# Variants of a minibinder against a Pedobacter HNH domain-containing protein

The target is an HNH domain-containing protein from an unclassified Pedobacter, possibly one domain of it.

Target sequence: MIKPKEAKCVDCVPDAVIKPLIAKRCCIGPHFHYQKYQQAKYTLNATNRKRKKAQTLRTANNGQTLGNWFNEQINQMPRCCENCDIYLSPNAPWSSRAYIAHIIPKRNFISVMVHPLNRLFLCIDCHTKFDNSLSKEIVKMKCWSIAVERFNSFKHLISFEEISKLPPCLEEVY

Starting binder: MDPARVIQFMDDGTFDDHLPELARLFFEATAEDAEQIVAALEARGYSPSDENLQHVRKSAAFLRRQEQ

Co-folded model of the target and the binder:
């Protein structure tokens, strides 16, 4: 078997066209996906070990998992975005978790990562804005007062070393 | 739509850090697009029990039902 099979490359999503393949991936042209697949496979094994260690660390705090925490928050979800009041439709599977925004980012704050009040319920646009805006813009959001109220109820759980790692807007109200 | 971003978020271990962007990507996706992403992730060696792969599979199944 010398000639590659011609079919749709699984990694040319969404614009897959008929191409020569190795291991279901295109094998001709610059930056072909077979080469990227081989490198990603090696990296995936290392990443899976890191993910398992990180997940163990994330569950050490009160025995809760991040996945289980999301399910609990979904059960408490209000009808409307806490910032803009738009309806939070649960119809699509990808939406429900996307409406749940951490107040304190989960990375590097394991002590409060799964705290039941460490979240806002925001539509996709407001969630993106809360995560990516500068502190001076975040404090102007309508949800900010709710975020501060919840933060005040659990901020005592943050270690001394973690205080300086807070986003500036939260550090200022600590 | 940028389907390579879903695969990148999985490979980088940052899937749960990009949930709003992922939601936008799936709003634009066809069932075929999402099914191809599932196939690509499975071929990369992700476990069937991986919570994030399961999330993508549920999304693909939902899109397939919508297109019927």
């Amino acid at each position: 078997m010398i000639k590659p099979k011609e079919a749709k490359c699984v990694d040319c999503v969404p614009d897959a066209v008929i191409k020569p393949l190795i291991a279901k991936r295109c094998c001709i042209g610059p930056h072909f996906h077979y080469q990227k697949y081989q490198q990603a496979k090696y990296t995936l094994n290392a990443t899976n070990r890191k993910r398992k260690k990180a997940q163990t660390l994330r569950t050490a705090n009160n025995g809760q998992t991040l996945g289980n925490w999301f399910n609990e928050q979904i059960n408490q979800m209000p009808r409307c975005c806490e910032n803009c009041d738009i309806y939070l439709s649960p119809n699509a599977p990808w939406s429900s978790r996307a409406y749940i925004a951490h107040i304190i980012p989960k990375r590097n704050f394991i002590s409060v990562m799964v705290h039941p009040l460490n979240r806002l319920f925001l539509c996709i646009d407001c969630h993106t804005k809360f995560d990516n805006s500068l502190s001076k813009e975040i404090v102007k959001m309508k949800c900010w007062s709710i975020a501060v109220e919840r933060f005040n109820s659990f901020k005592h759980l943050i270690s001394f070393e973690e205080i300086s790692k807070l986003p500036p807007c939260l550090e200022e109200v600590y | 739509m940028d389907p390579a971003r879903v695969i990148q978020f999985m490979d980088d271990g940052t899937f749960d850090d990009h949930l709003p962007e992922l939601a936008r990507l799936f709003f634009e996706a066809t069932a075929e697009d999402a099914e191809q992403i599932v196939a690509a992730l499975e071929a990369r060696g992700y476990s069937p029990s991986d919570e994030n792969l399961q999330h993508v599979r549920k999304s693909a199944a939902f899109l397939r039902r919508q297109e019927q």

All structures and binding effects are computed rather than measured.

## 1. L19G, R44E and H55F

Binder L19, in helix 2, packs against target F70, R97 and A98. R44, in helix 3, lies against target Y37, near the like-charged R25. H55, in helix 4, rests on target W94.

Following these edits, the complex is predicted to be more stable, and the variant becomes the current lead. The binder shifts: G19 only grazes target R97 and A98, E44 has no lasting contact, and F55 meets both W94 and R97. Binder F15, A23 and E51 gain packing against target R97, A98 and T65, respectively. A smaller residue at 19 and a less polar ring at 55 may allow closer seating, but no edit is isolated.

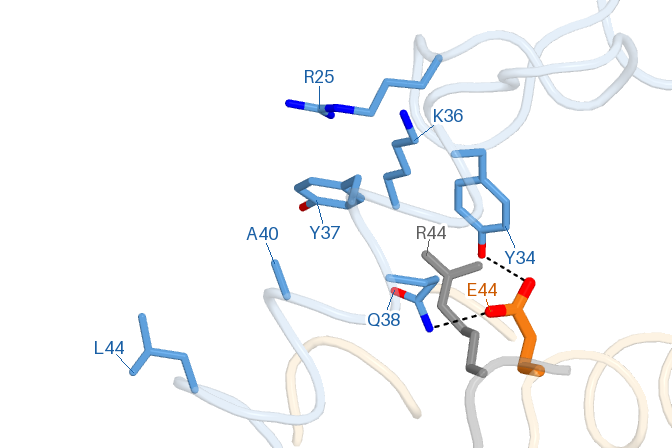
R44E near target R25 and Y37, with the old side chain gray, the new one orange and target residues blue. Throughout, dashed lines are the polar contacts of just the one model drawn; only those that persist from model to model count as bonds in the text.

## 2. E51S and S59E

In helix 4, binder E51 packs against target T65 and hydrogen-bonds to it and to the G67 backbone. S59 sits against target W94.

Predicted affinity after these edits is greatly reduced, and no reliable binding arrangement emerges. Serine may be too short to keep the hydrogen bonds, or glutamate too large and charged beside the tryptophan.

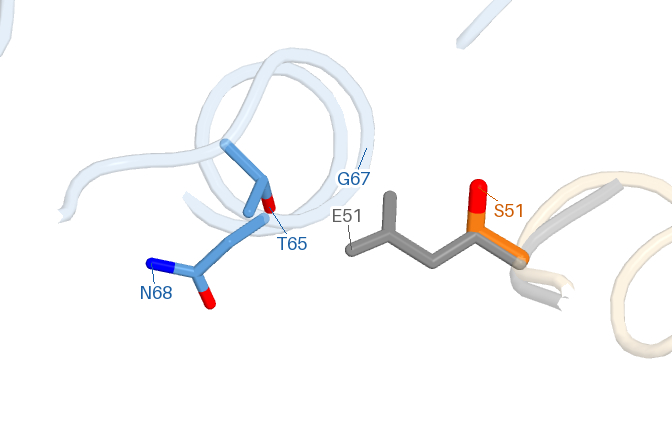
E51S laid onto the earlier pose, near target T65 and G67.

## 3. Q66R

Binder Q66, late in helix 4, has no persistent contact with the target.

It would seem that Q66R leaves predicted affinity about where it was, and the edit is not kept. Although the pose moves, arginine also finds no partner, which probably explains why its charge matters little.

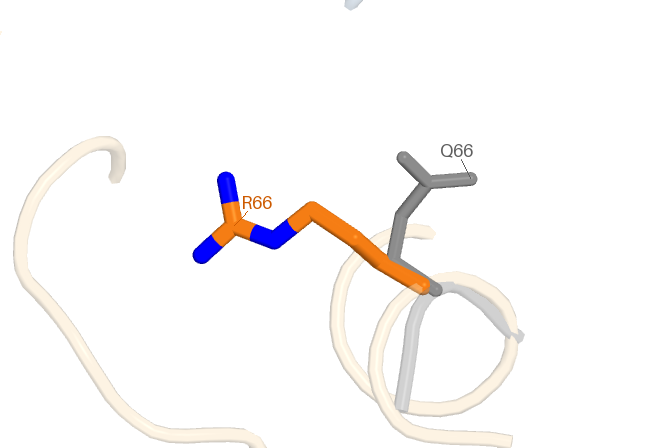
Q66R, with the old binder laid onto the new pose and no target residue close enough to draw.

## 4. G13A, D17Q and K58F

Binder G13, in a loop, brushes target R49 and K53. D17, in helix 2, forms salt bridges with target K106 and R107, and K58, in helix 4, packs against target P93.

The prediction for this variant is much weaker binding than the current lead, with no dependable placement. Neutral glutamine cannot form salt bridges, a plausible cost, although a stiffer loop or a bulky ring at 58 could also contribute.

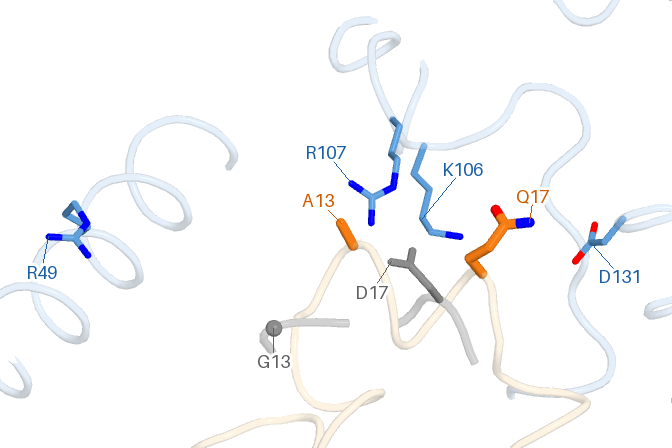
D17Q and G13A, with target R49, K106 and R107.

## 5. D17G, E32L and E51D

Binder D17 pairs with target K106 and R107, and E51 bonds to target T65 and G67. E32, in helix 3, has no regular partner on the target.

Swap in these residues and the binder is expected to be far weaker; its position becomes uncertain. Glycine removes a charge and tends to loosen helices, while aspartate shortens the reach of position 51. Either might be responsible, and E32L cannot be excluded.

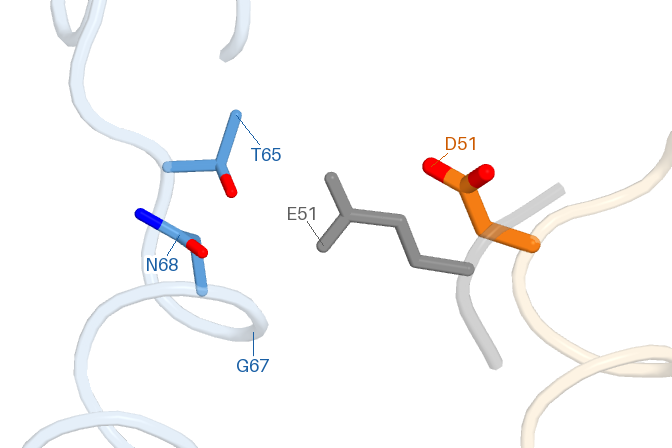
E51D superimposed on the earlier pose, near target T65 and G67.

## 6. V56I

Binder V56, in helix 4, makes no sustained target contact.

If V56I is tested, it is predicted to come out ahead, and it joins the current lead. I56 also stays off the target. Neighboring F55 gains packing against target P93, while binder D17 loses its bridge to target K106 and binder A23 leaves target W94. The extra methylene may adjust packing within the binder; the contacts alone do not explain the gain.

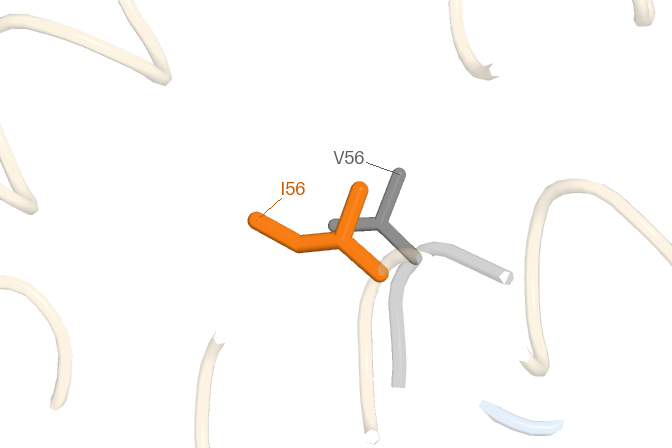
V56I, with no target residue close enough to draw.

## 7. D11Y, R24N and D50Y

Binder D11, in helix 1, skims target A46. R24, in helix 2, packs against target I124, forms a salt bridge with D125 and hydrogen-bonds to T128. Binder D50, in a loop, pairs with target K50.

Following these edits, the modelled complex is far less stable and has no well-defined arrangement. Asparagine lacks arginine's length and charge, and tyrosine cannot replace the charge at 50, so lost salt bridges are a likely contributor.

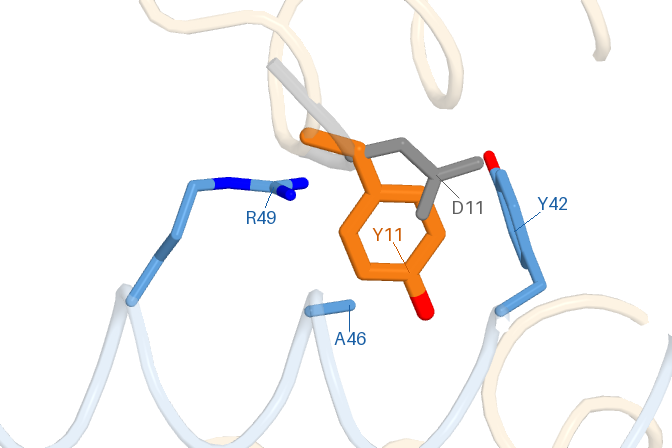
D11Y laid onto the earlier pose, near target Y42, A46 and R49.

## 8. D11N, F15R and F26V

Binder D11 lies marginally against target A46. In helix 2, F15 packs against target R97 and F26 against target W94.

Computed affinity after these edits falls sharply, and the binder cannot be placed with confidence. Arginine at 15 would face a like charge, and valine at 26 offers the tryptophan less surface. Their shares are unresolved.

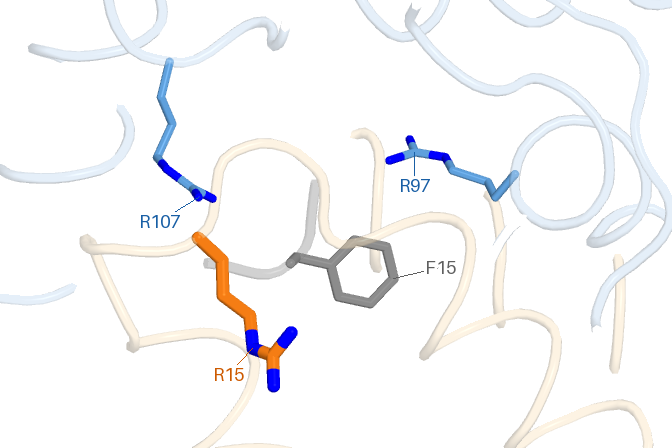
F15R overlaid on the earlier pose, with target R97 and R107.

## 9. A23V, F26M and E44K

Binder A23, in helix 2, fits against target A98 and I124. F26 contacts target W94, and E44 has no stable partner.

These edits would seem to leave predicted affinity much lower, without a credible pose. Branched valine may crowd the space alanine occupies, and flexible methionine may substitute poorly for a flat ring.

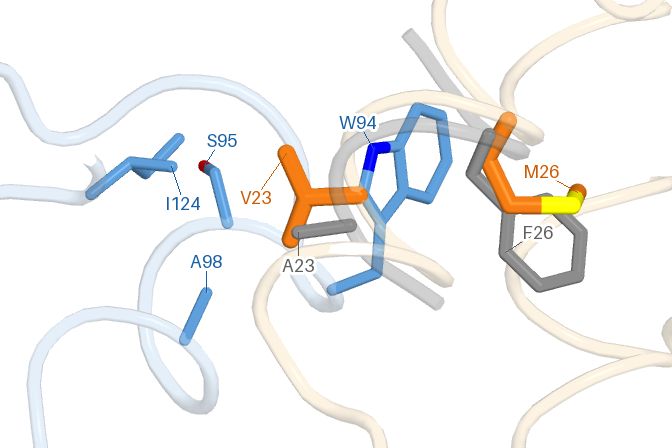
A23V and F26M, with target W94, A98 and I124.

## 10. F26N

This edit alone replaces the binder phenylalanine lying against target W94.

The computed verdict is a large weakening relative to the current lead, with no trustworthy complex. A small polar amide probably cannot supply the ring's nonpolar packing.

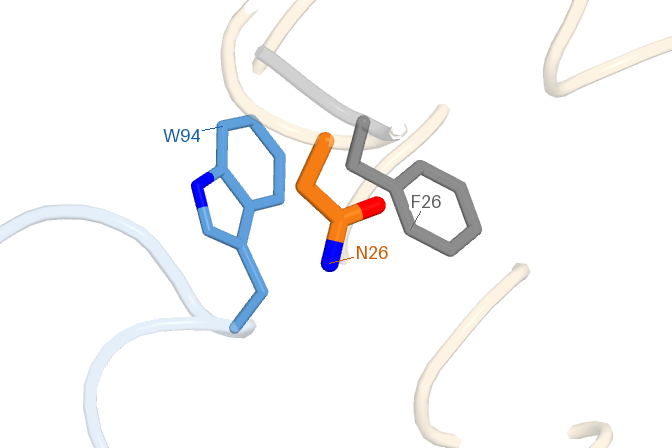
F26N laid onto the earlier pose, beside target W94.

## 11. F26I

Binder F26, the partner of target W94, now becomes a branched aliphatic residue.

Swap in isoleucine and the binder is predicted to be much weaker, again lacking a settled position. Hydrophobicity alone appears insufficient. All the replacements at 26 are consistent with a need for the ring's size and shape, whether against the tryptophan or within the binder's fold.

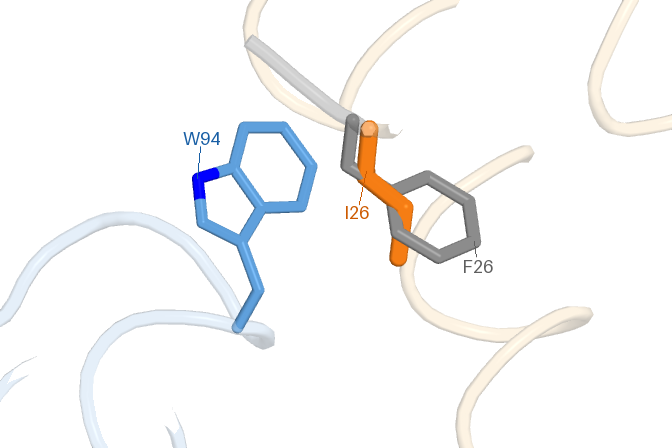
F26I superimposed on the earlier pose, beside target W94.

## 12. D16I, F55I and K58F

Binder D16, in helix 2, packs against target L66, forms a salt bridge with R97 and makes a backbone hydrogen bond to K106. F55 covers target P93, W94 and R97, and K58 touches target P93.

If tested, this variant is expected to fall far behind the current lead; its placement is unresolved. Losing the charge at 16 and the ring at 55 could undermine both contacts with target R97, though K58F may also contribute.

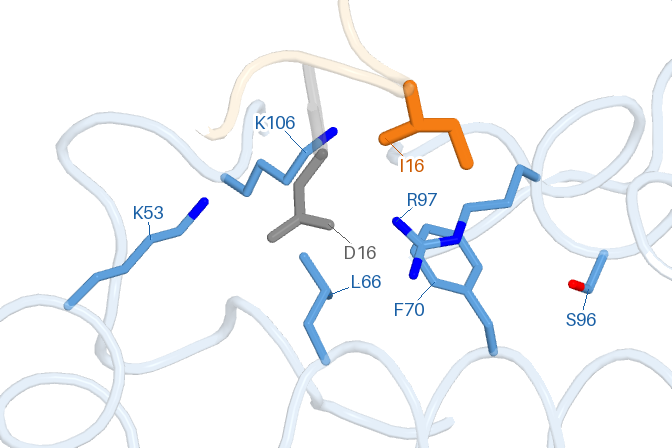
D16I laid onto the earlier pose, near target L66, R97 and K106.

## 13. F27D and E44R

Binder F27, in helix 2, packs against target W94 and I124. E44 has no consistent contact, and its edit restores the starting residue.

Following these edits, the complex is predicted to be more stable, and both enter the current lead. D27 hydrogen-bonds to target W94, presumably through the indole NH, and R44 packs against target T43. Either contact could account for the gain. The return of arginine also cautions against crediting R44E for the result of variant 1.

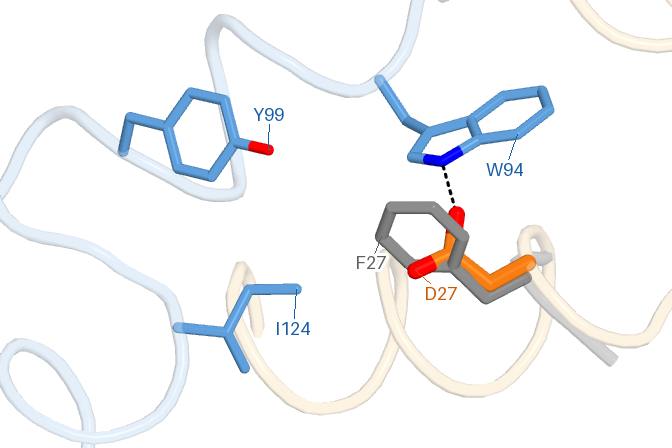
F27D, with target W94, Y99 and I124.

## 14. D16N and P20V

Binder D16 contacts target L66, R97 and K106. P20, also in helix 2, rests on target H127.

Predicted affinity after these edits is greatly reduced. N16 keeps the L66 and K106 contacts and adds target F70, but its link to R97 becomes a hydrogen bond. V20 still meets H127. Binder D17 regains target K106, A23 trades target A98 and I124 for W94, and binder R24 loses its packing on I124. Charge loss and a reseated helix 2 may both be costly.

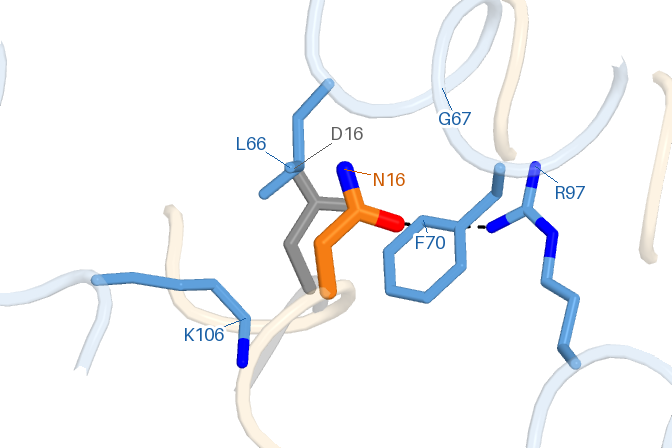
D16N, with target L66, G67, F70, R97 and K106.

## 15. D16N

Here only the binder aspartate that pairs with target R97 changes.

It would seem that D16N leaves predicted affinity lower. N16 touches target L66 and F70 and keeps the backbone bond to K106, but has no link to R97. Binder G13 gains a backbone hydrogen bond to target K53 and D17 bridges to K106, while binder R44 leaves target T43. Since asparagine nearly matches aspartate in size, the charge probably matters. The steeper decline in variant 14 suggests that P20V adds its own penalty.

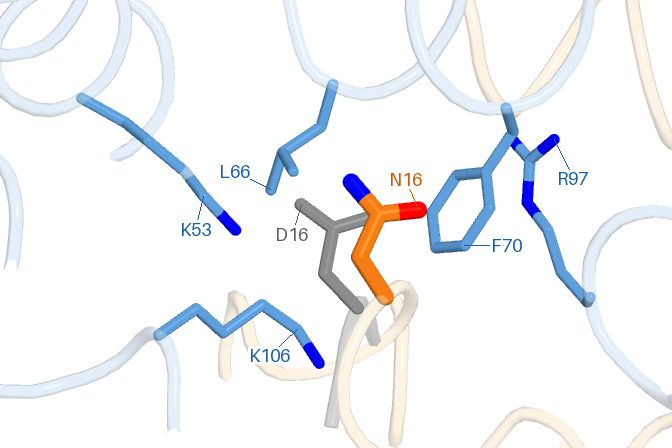
D16N, with target K53, L66, F70, R97 and K106.

## 16. F26I and F55W

Binder F26 lies against target W94, and F55 against target P93, W94 and R97.

The prediction is a marked weakening relative to the current lead, with no convincing pose. F26I alone did as much in an earlier lead, so little can be concluded about the larger ring at 55.

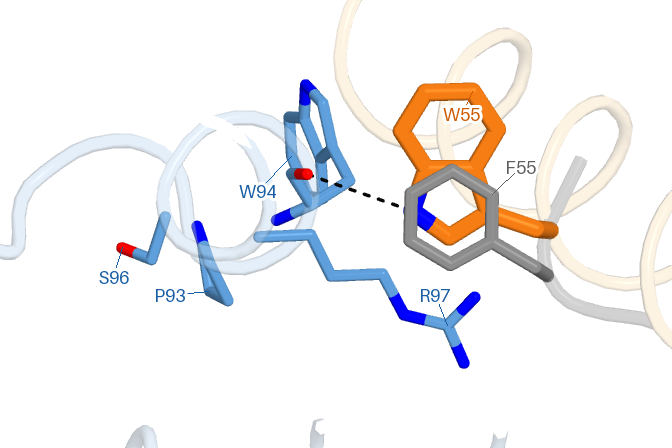
F55W, with target P93, W94, S96 and R97.

## Final design and what the target favors

Variant 13 is the best overall, carrying L19G, F27D, H55F and V56I. Its interface is modelled with confidence, and it is predicted to bind far better than the starting design.

Final binder: MDPARVIQFMDDGTFDDHGPELARLFDEATAEDAEQIVAALEARGYSPSDENLQFIRKSAAFLRRQEQ

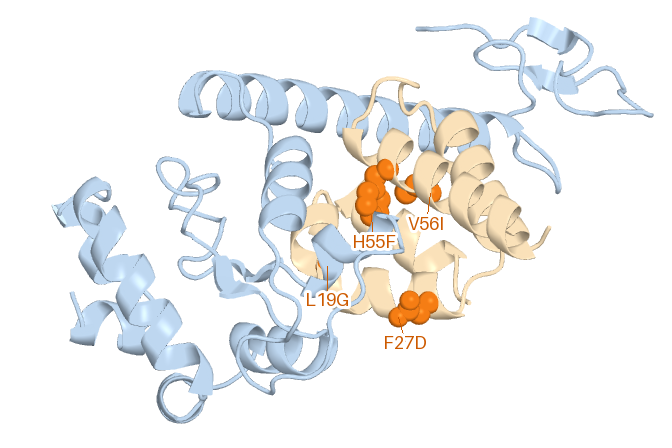
The final complex, with the target pale blue, the binder pale orange and side chains that differ from the start as orange spheres.

The predictions favor enclosing target W94 with binder helices 2 and 4: aromatic F26, F55 and F62, small S59, nonpolar L63 and a hydrogen-bond acceptor at 27. Binder F55, K58 and F62 also cover target P93. Around this patch, the favored design pairs binder D16 with target R97, D17 with R107, and R24 with D125, while binder E51 and N52 hydrogen-bond to target T65 and R97. It keeps compact residues at 19, 20 and 23.

Single edits give the firmest guidance, favoring phenylalanine at 26, a negative charge at 16 and isoleucine over valine at 56, away from the interface. Combined edits suggest, less certainly, avoiding neutral residues at 17 and 24, a shorter side chain at 51, a positive charge at 15, and added bulk at 23, 58 or 59.